Client: The target is homoarginine-6-hydroxylase 2-ODD-C23.2 from Arabidopsis thaliana.

Target sequence: MVIYHRKVVFTYVRAKRFYHFLNIEMVTDFKSLLPVIDISPLLAKCDDFDMAEDAGVVEVVGKLDRACRDVGFFYVIGHGISDDLINKVKEMTHQFFELPYEEKLKIKITPTAGYRGYQRIGVNFTSGKQDMHEAIDCYREFKQGKHGDIGKVLEGPNQWPGNPQEYKDLMEKYIKLCTDLSRNILRGISLALGGSPYEFEGKMLRDPFWVMRIIGYPGVNQENVIGCGAHTDYGLLTLINQDDDKTALQVKNVDGDWIPAIPIPGSFICNIGDMLTILSNGVYQSTLHKVINNSPKYRVCVAFFYETNFEAEVEPLDIFKEKHPRKETSQVAKRVVYGQHLINKVLTTFANLVENS

Starting minibinder: DERVKRLIEFAEELLKEAEELIKNGDLEEAIKAAEWLLLEVKYLIFLARMLMEQGDLEAARRLLQLATELINLAQEIVDLALKLNPDSEEAKRLLEEVKKLIDRLEQLLEEIKN

Folding the sequences together gives this model.
């Protein structure tokens, strides 16, 4: 029987020509598909103190639990962010990356810019292998001195493109919406783990840092070009807004197979990160994923990373240690200092960028 | 127990921080603190309901009393913010949240009496 409601099937059929054939065939191959979760019942109640008892929320929470225990990746629909905004983010990003190289370099990443800005094709490496993409790195802005000496290297404003002119205002609106959406999904995930809705909004988590990578993958004339090498995400939750006419993202499932994350128009792809693995006491595992490009067409991906507070010392939450006790000795549940790790990655990445320039 | 104890300690710390922000005239940061106070109230209400279901009415009452202190301070911040900027959408949203939480808190305190 179909594992999704008529509404979900109807959305697929309406949203994409490519999926016209896939919708006919989707009933036949469930191992190759990521879960599709309509979170609208969760969002309708996520600000209510009675949300944990709502039947619609309970249903979404069950789907989140299954997705996070299995592959750790899922599509999010019913998220309330307009198609116009989602598409404008990608369209304006395309416009920026199409500019002459000299124009893009006006916002190049530098230490004096707080390690924020543009990186040209070929300067990023994952596990020692070159990633064939260009990017803009953005981080949450914060007041001078807020995060002490460690945070000092990231002080200052993001470097937003001036062309298109509306880019900054669009992206700041988008970031606010992604921050709110991520928080609300995490309330569902908190319930899925058996906690209150607010377990990911405690002292070290309620003022989240965020990272945004605005990524352009040049078109290729050969197969299996590495756009981004295999990795897990470091934070809590990632929202991916990608071009909808090319499949390049691959996700490693629990059987060890790489499965394609076929774009669904109007959805986000959502996945869990390393900090969520730690906080959940290992119940949810962050998932290896990579970008393999086989298309002659330029492809944009805007990734929003919802993180902990900058100063967070991340360890398993007590409620999840109680509800999901570990039965074997494990080194995975050790405490991690988020901001220190982030700064180390930022400095290492920049040193490598200078070396390879 | 230990989780409840840490939540109480965090709530008291947040009270002190919010009072200092108001005293120093850092209204924008004080509004942020008000939002966090209300989030802590939601935590305390959730835990109080669990304790009431378990029959530990004295612990539940203590959490609700602390929640009342947090709400009162959050309301002071929100009222000040609206006095200084009546068009603040953030302060208006927080005011509506304060009203909902006060109503819920009064309901729970009345249930404990019975």
């Amino acid at each position: 029987m179909v594992i999704y409601h008529r509404k979900v099937v109807f959305t697929y059929v309406r949203a994409k020509r490519f999926y016209h054939f896939l919708n006919i065939e989707m009933v036949t191959d469930f191992k190759s598909l990521l879960p599709v979760i309509d979170i609208s019942p969760l969002l309708a109640k996520c600000d209510d103190f009675d949300m944990a008892e709502d039947a619609g929320v309970v249903e979404v929470v069950g789907k989140l639990d299954r997705a996070c225990r299995d592959v750790g990746f899922f599509y999010v629909i019913g998220h309330g962010i307009s198609d116009d905004l989602i598409n404008k983010v990608k369209e304006m990003t395309h416009q920026f990356f199409e500019l002459p190289y000299e124009e893009k370099l006006k916002i190049k990443i530098t230490p004096t810019a707080g390690y924020r800005g543009y990186q040209r094709i070929g300067v990023n490496f994952t596990s020692g292998k070159q990633d064939m993409h260009e990017a803009i790195d953005c981080y949450r802005e914060f007041k001078q001195g807020k995060h002490g000496d460690i945070g000092k290297v990231l002080e200052g404003p993001n470097q937003w493109p001036g062309n298109p002119q509306e880019y900054k205002d669009l992206m700041e609106k988008y970031i606010k919406l992604c921050t709110d959406l991520s928080r609300n999904i995490l309330r569902g995930i908190s319930l899925a783990l058996g906690g209150s809705p607010y377990e990911f909004e405690g002292k070290m988590l309620r003022d989240p840092f965020w990272v945004m990578r605005i990524i352009g993958y040049p078109g290729v004339n050969q197969e299996n070009v590495i756009g981004c090498g295999a990795h897990t995400d470091y934070g809590l939750l990632t929202l991916i807004n990608q071009d909808d006419d090319k499949t390049a993202l691959q996700v490693k499932n629990v059987d060890g197979d790489w499965i394609p994350a076929i774009p669904i128009p109007g959805s986000f792809i959502c996945n869990i990160g390393d900090m969520l693995t730690i906080l959940s006491n290992g119940v949810y595992q962050s998932t290896l994923h990579k970008v393999i490009n086989n298309s002659p067409k330029y492809r944009v991906c805007v990734a929003f990373f919802y993180e902990t507070n900058f100063e967070a010392e991340v360890e398993p939450l007590d409620i999840f240690k109680e509800k999901h006790p570990r039965k074997e000795t494990s080194q995975v549940a050790k405490r991690v200092v988020y901001g220190q790790h982030l700064i180390n990655k930022v400095l290492t990445t920049f040193a490598n960028l200078v070396e390879n320039s | 127990d230990e989780r409840v104890k840490r939540l109480i300690e965090f709530a008291e710390e947040l009270l002190k921080e919010a009072e200092e922000l108001i005293k120093n005239g850092d209204l924008e940061e004080a509004i942020k603190a008000a939002e966090w106070l209300l989030l802590e109230v939601k935590y305390l209400i959730f835990l109080a309901r669990m304790l009431m279901e378990q029959g530990d009415l004295e612990a539940a009452r203590r959490l609700l009393q602390l929640a009342t202190e947090l709400i009162n301070l959050a309301q002071e911040i929100v009222d000040l913010a609206l006095k200084l900027n009546p068009d603040s959408e953030e302060a208006k949203r927080l005011l509506e949240e304060v009203k909902k939480l006060i109503d819920r808190l009064e309901q729970l305190l009345e249930e404990i009496k019975n």

Consultant: Every structure and binding change here is a computer prediction, not a measurement.

Client: What do the binder replacements R6L, F10L and E13W do together?

Consultant: The modelled interaction gets weaker, so the starting design remains the template. In the binder's first helix, R6 and E13 originally form salt bridges with target D318 and K203, while F10 rests against target K203 and R206. The mutant cannot be placed reliably, so its contacts are unknown. Removing both charged partners is a plausible cause.

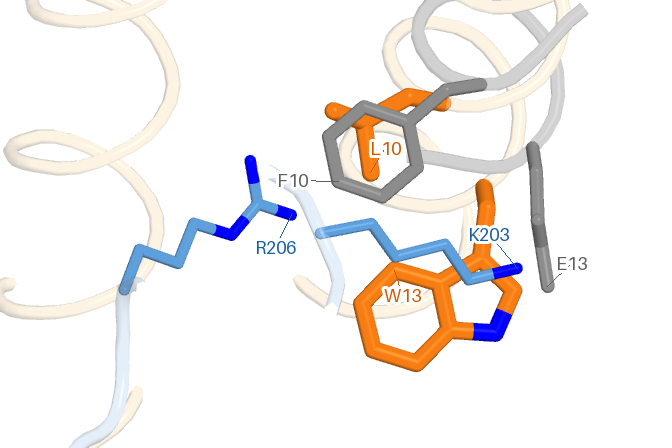
Binder replacements F10L and E13W near target K203 and R206, with old side chains gray, new ones orange and target residues blue. Only one of the repeated predictions is pictured each time, with dashes for its possible hydrogen bonds; the text counts only contacts that most of the models share.

Client: What about F10L with A33L and L47M?

Consultant: They are expected to help slightly, and this mutant becomes the template. Leucine gives up the ring's contacts with target K203 and R206, and binder positions 33 and 47, in the second helix, have no lasting partner before or after. The contacts don't explain the gain.

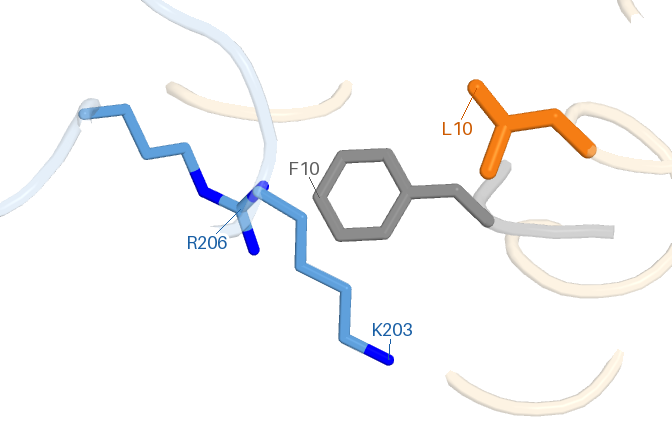
Binder replacement F10L beside target K203 and R206.

Client: And if L33A and M47L reverse two of those?

Consultant: That is expected to hurt, so the template stays. Neither position holds on to the target in either form. Since F10L is now the only difference from the start, the earlier gain seems to depend on L33, M47 or both, perhaps through the binder's own packing.

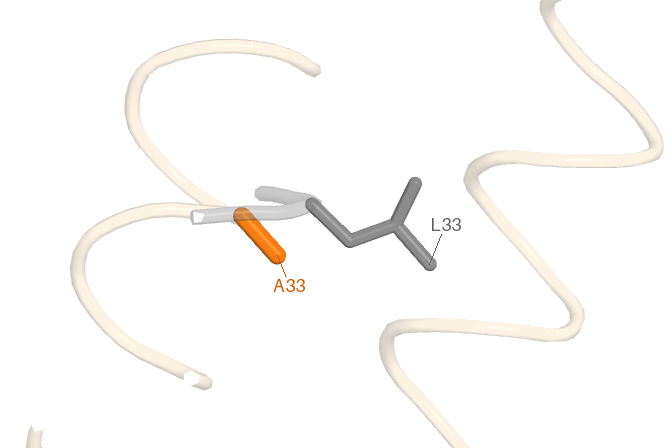
Binder replacement L33A, with no target residue close enough to draw.

Client: How do R3K, R6N, K42W and F46S fare?

Consultant: The modelled interaction gets much weaker, and they are dropped. In the template, binder R3 leans on target I319 and R6 grazes target D318. Along the second helix, K42 lies against target Y198, near the similarly charged R187, and F46 covers target S196 and P197. The mutant's placement is uncertain. Serine may leave a gap and tryptophan may crowd its site, but no replacement can be singled out.

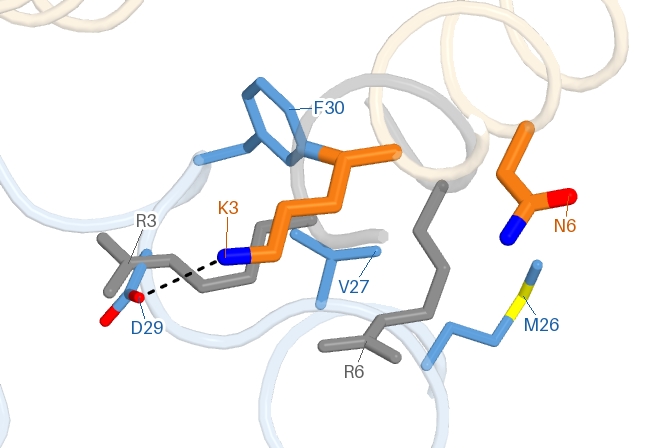
Binder replacements R3K and R6N, with the old binder laid onto the new pose near target M26, V27, D29 and F30.

Client: Suppose A30L accompanies L33A and M47L.

Consultant: A slightly weaker modelled interaction results, leaving the template unchanged. None of these binder positions engages the target consistently, before or after. The loss is milder than with the two reversals alone, hinting that L30 compensates indirectly.

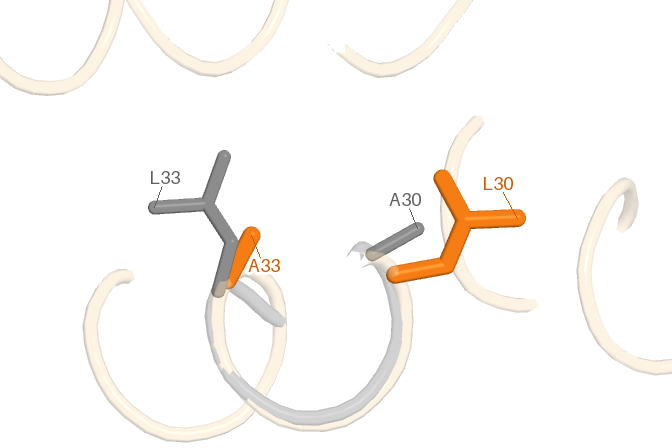
Binder replacements A30L and L33A, with the old binder laid onto the new pose and no target residue near enough to draw.

Client: What happens with L10A, A30L, L33A, M47E and L101A?

Consultant: The modelled interaction gets much stronger, making this the template. In the binder's fourth helix, A101 still touches target F49, as leucine did, and binder K42 now reaches that ring too. A smaller side chain may let F49 settle closer. Positions 10, 30 and 33 still lack stable contacts, while the new E47 sits near target E199, a normally unfavorable pairing of negative charges. With five replacements together, none can take sole credit.

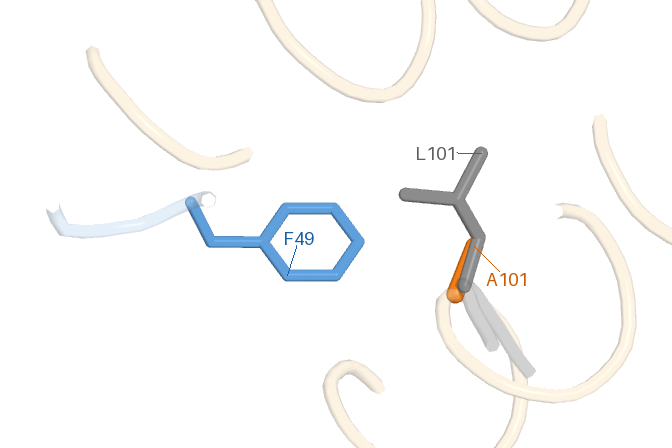
Binder replacement L101A next to target F49.

Client: From there, what do A10R, L27Y and L39I bring?

Consultant: Predicted binding is about the same, so they aren't kept. Unlike alanine, R10 hydrogen-bonds to the backbone of target Y198, but it also approaches the target's positive R206. I39 retains leucine's contacts with target Y198 and E201, and position 27 stays unengaged. Binder E29 gains a salt bridge to target K143, while binder R49 and R104 lose theirs to target D50, so the effects may cancel.

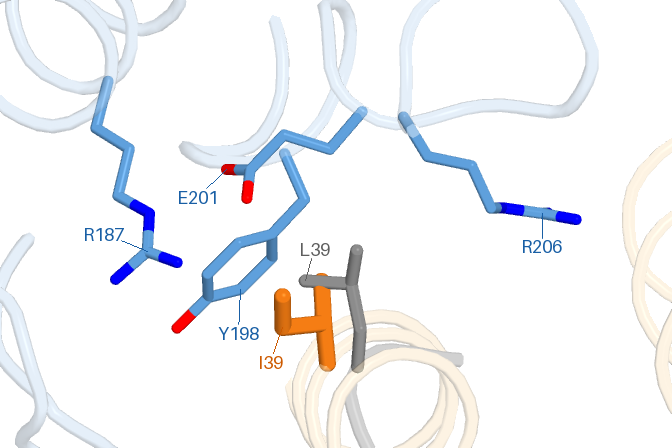
Binder replacement L39I among target R187, Y198, E201 and R206.

Client: How about E35D, E40D and E47Y?

Consultant: The modelled interaction hardly changes, and the template stands. D40 gains a salt bridge to target R206, while position 35 remains without a partner. Y47 exchanges the repulsion with target E199 for a hydrogen bond and rests on target S196. Losing the bridge from binder R6 to target E322 may offset these gains.

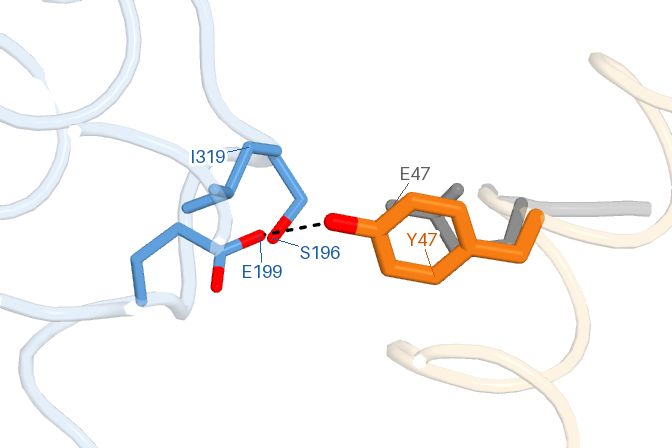
Binder replacement E47Y with target S196, E199 and I319.

Client: What does A101Y do alone?

Consultant: It is expected to hurt, though with some doubt, and alanine stays. Tyrosine still meets target F49 and adds a hydrogen bond to the backbone of target D47. However, binder K42 and I45 lose touch with F49, and binder R3 leaves target I319. Despite new salt bridges elsewhere, the bulk may prevent the second helix from closing around F49, which fits the idea that position 101 should be small.

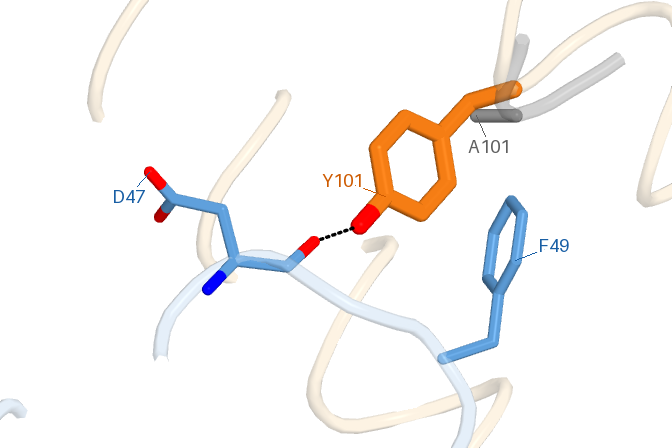
Binder replacement A101Y beside target D47 and F49.

Client: And E47Y by itself?

Consultant: It makes little predicted difference and isn't adopted. Tyrosine lies against target S196 and E199 and hydrogen-bonds to the latter, while binder R3 switches its salt bridge from target E199 to E322. Relieving the glutamate's apparent repulsion seems to bring no net benefit.

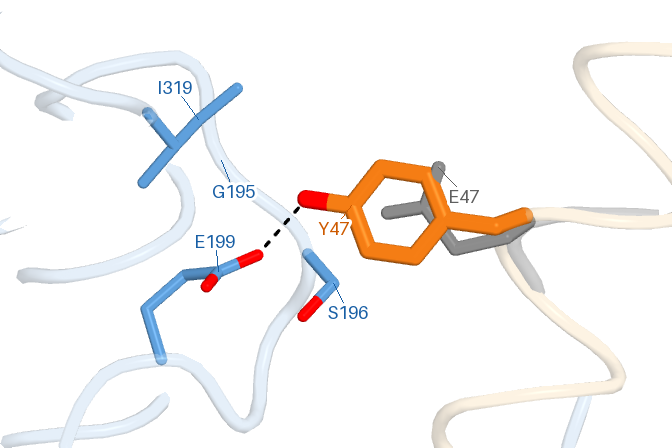
Binder replacement E47Y near target G195, S196, E199 and I319.

Client: What comes of pairing E9R with L39I?

Consultant: The modelled interaction gets stronger, and this mutant is the new template. Position 9 has no persistent contact either way, and I39 touches target Y198 and E201 as leucine did. Elsewhere, binder E29 and K32 gain salt bridges to target K143 and D207. Binder K42 escapes the like charge of target R187, although K32 nears target R140.

The second helix may sit better, but each of these shifts also appears in a mutant that brought no gain. L39I was part of a neutral combination earlier, so E9R may matter, though neither is tested alone.

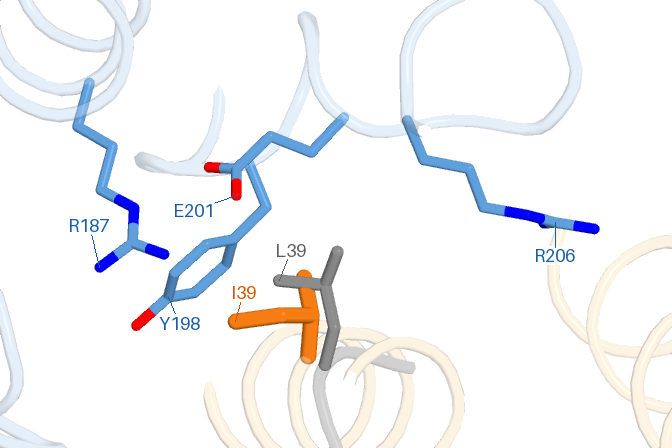
Binder replacement L39I facing target R187, Y198, E201 and R206.

Client: On this template, what do E40D and E47Y do?

Consultant: The pair is expected to hurt and is set aside. The previously unengaged position 40 again bridges to target R206, and Y47 replaces a like-charge pairing with hydrogen bonds to target E199 and the S196 backbone. In the first helix, binder E17 gains target K203, but R3 loses target E199 and I319, and R6 no longer rests on target D318. Disturbing that helix may be the cost. The pair was neutral alongside E35D on the previous template, so context seems to count.

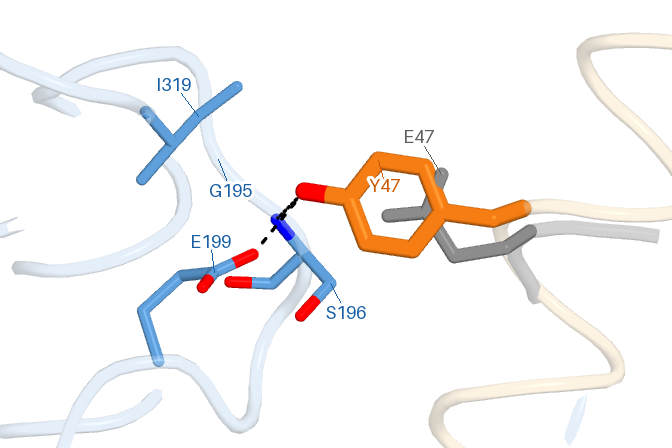
Binder replacement E47Y alongside target G195, S196, E199 and I319.

Client: What if E47Y comes with A10R?

Consultant: Predicted binding stays roughly level, and the template is retained. Y47 makes the same hydrogen bonds, and R10 reaches the backbone of target Y198, which alanine did not, while nearing the target's positive R206. Binder E40 takes over from E17 in bridging to R206. Binder R3 again loses target E199 and I319, so that loss alone cannot explain the preceding result, though here it finds target E322.

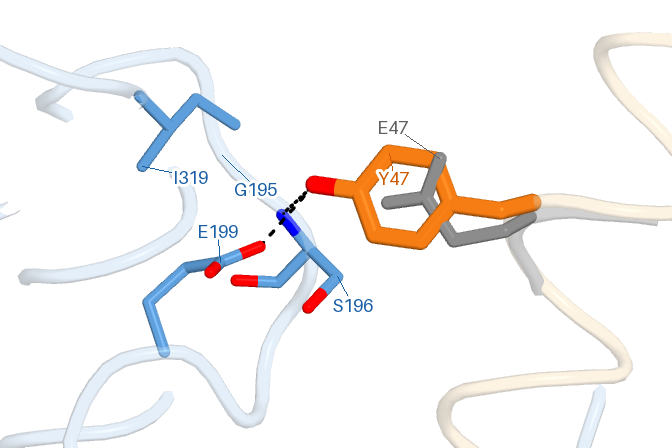
Binder replacement E47Y, with target G195, S196, E199 and I319 drawn.

Client: And A10R, A33M and E47Y together?

Consultant: No appreciable change is expected, so they aren't carried forward. R10 bonds to the backbone of target Y198 and touches target G202, while M33, like alanine, finds no regular partner. Y47 forms its hydrogen bonds and joins binder F46 against target M1. Binder R3 changes partners as before, and the bridge from binder E13 to target K203 disappears. New contacts again seem to be traded for old ones.

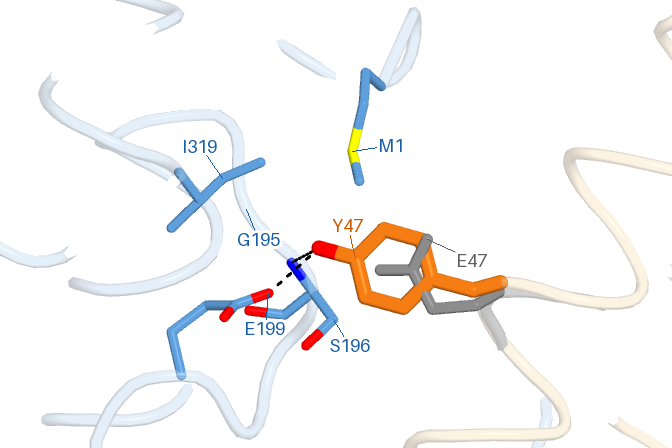
Binder replacement E47Y amid target M1, G195, S196, E199 and I319.

Client: Which design comes out best overall?

Consultant: The template reached with E9R and L39I, whose modelled interaction is much stronger than the starting design's. In all, it carries E9R, F10A, A30L, L39I, L47E and L101A.

Final sequence: DERVKRLIRAAEELLKEAEELIKNGDLEELIKAAEWLLIEVKYLIFEARMLMEQGDLEAARRLLQLATELINLAQEIVDLALKLNPDSEEAKRLLEEVKKAIDRLEQLLEEIKN

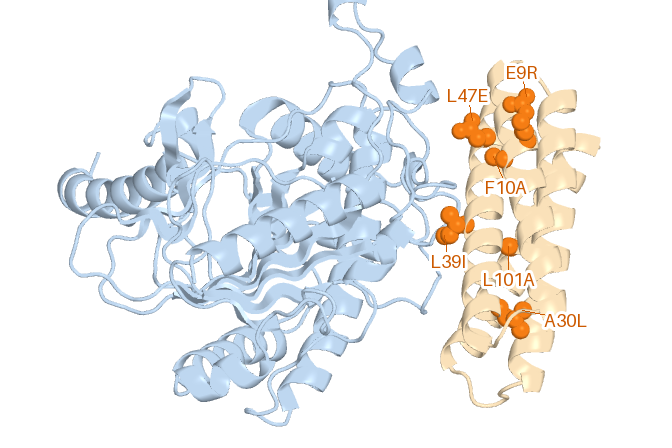
The whole final complex, with the target pale blue, the binder pale orange and side chains that differ from the start as orange spheres.

Client: What does this target want from a binder?

Consultant: The predictions favor an aromatic and aliphatic face along the second helix. Binder W36 lies on target R206 and D207, I39 on target Y198 and E201, and Y43 and F46 across the target's S196 to E199 stretch. Binder K42, I45, A101 and R104 surround target F49, apparently best with a small side chain at 101.

Complementary charges line the edges. The binder's basic R3, R6, K32 and R49 pair with the target's acidic E199, D318, D207 and E53, respectively. Its acidic E13 and E17 meet target K203 and R206, and its D26 and E29 share target K143. Many of these positions are never varied, so their roles are inferred from the structure.

The predictions argue against replacing the first helix's charged contacts in groups, including alongside K42 and F46, and probably against bulk at 101. They show no advantage in extra polar contacts from positions 10, 40 or 47, which come with losses elsewhere. What they favor is keeping the central packing and its surrounding salt bridges intact together.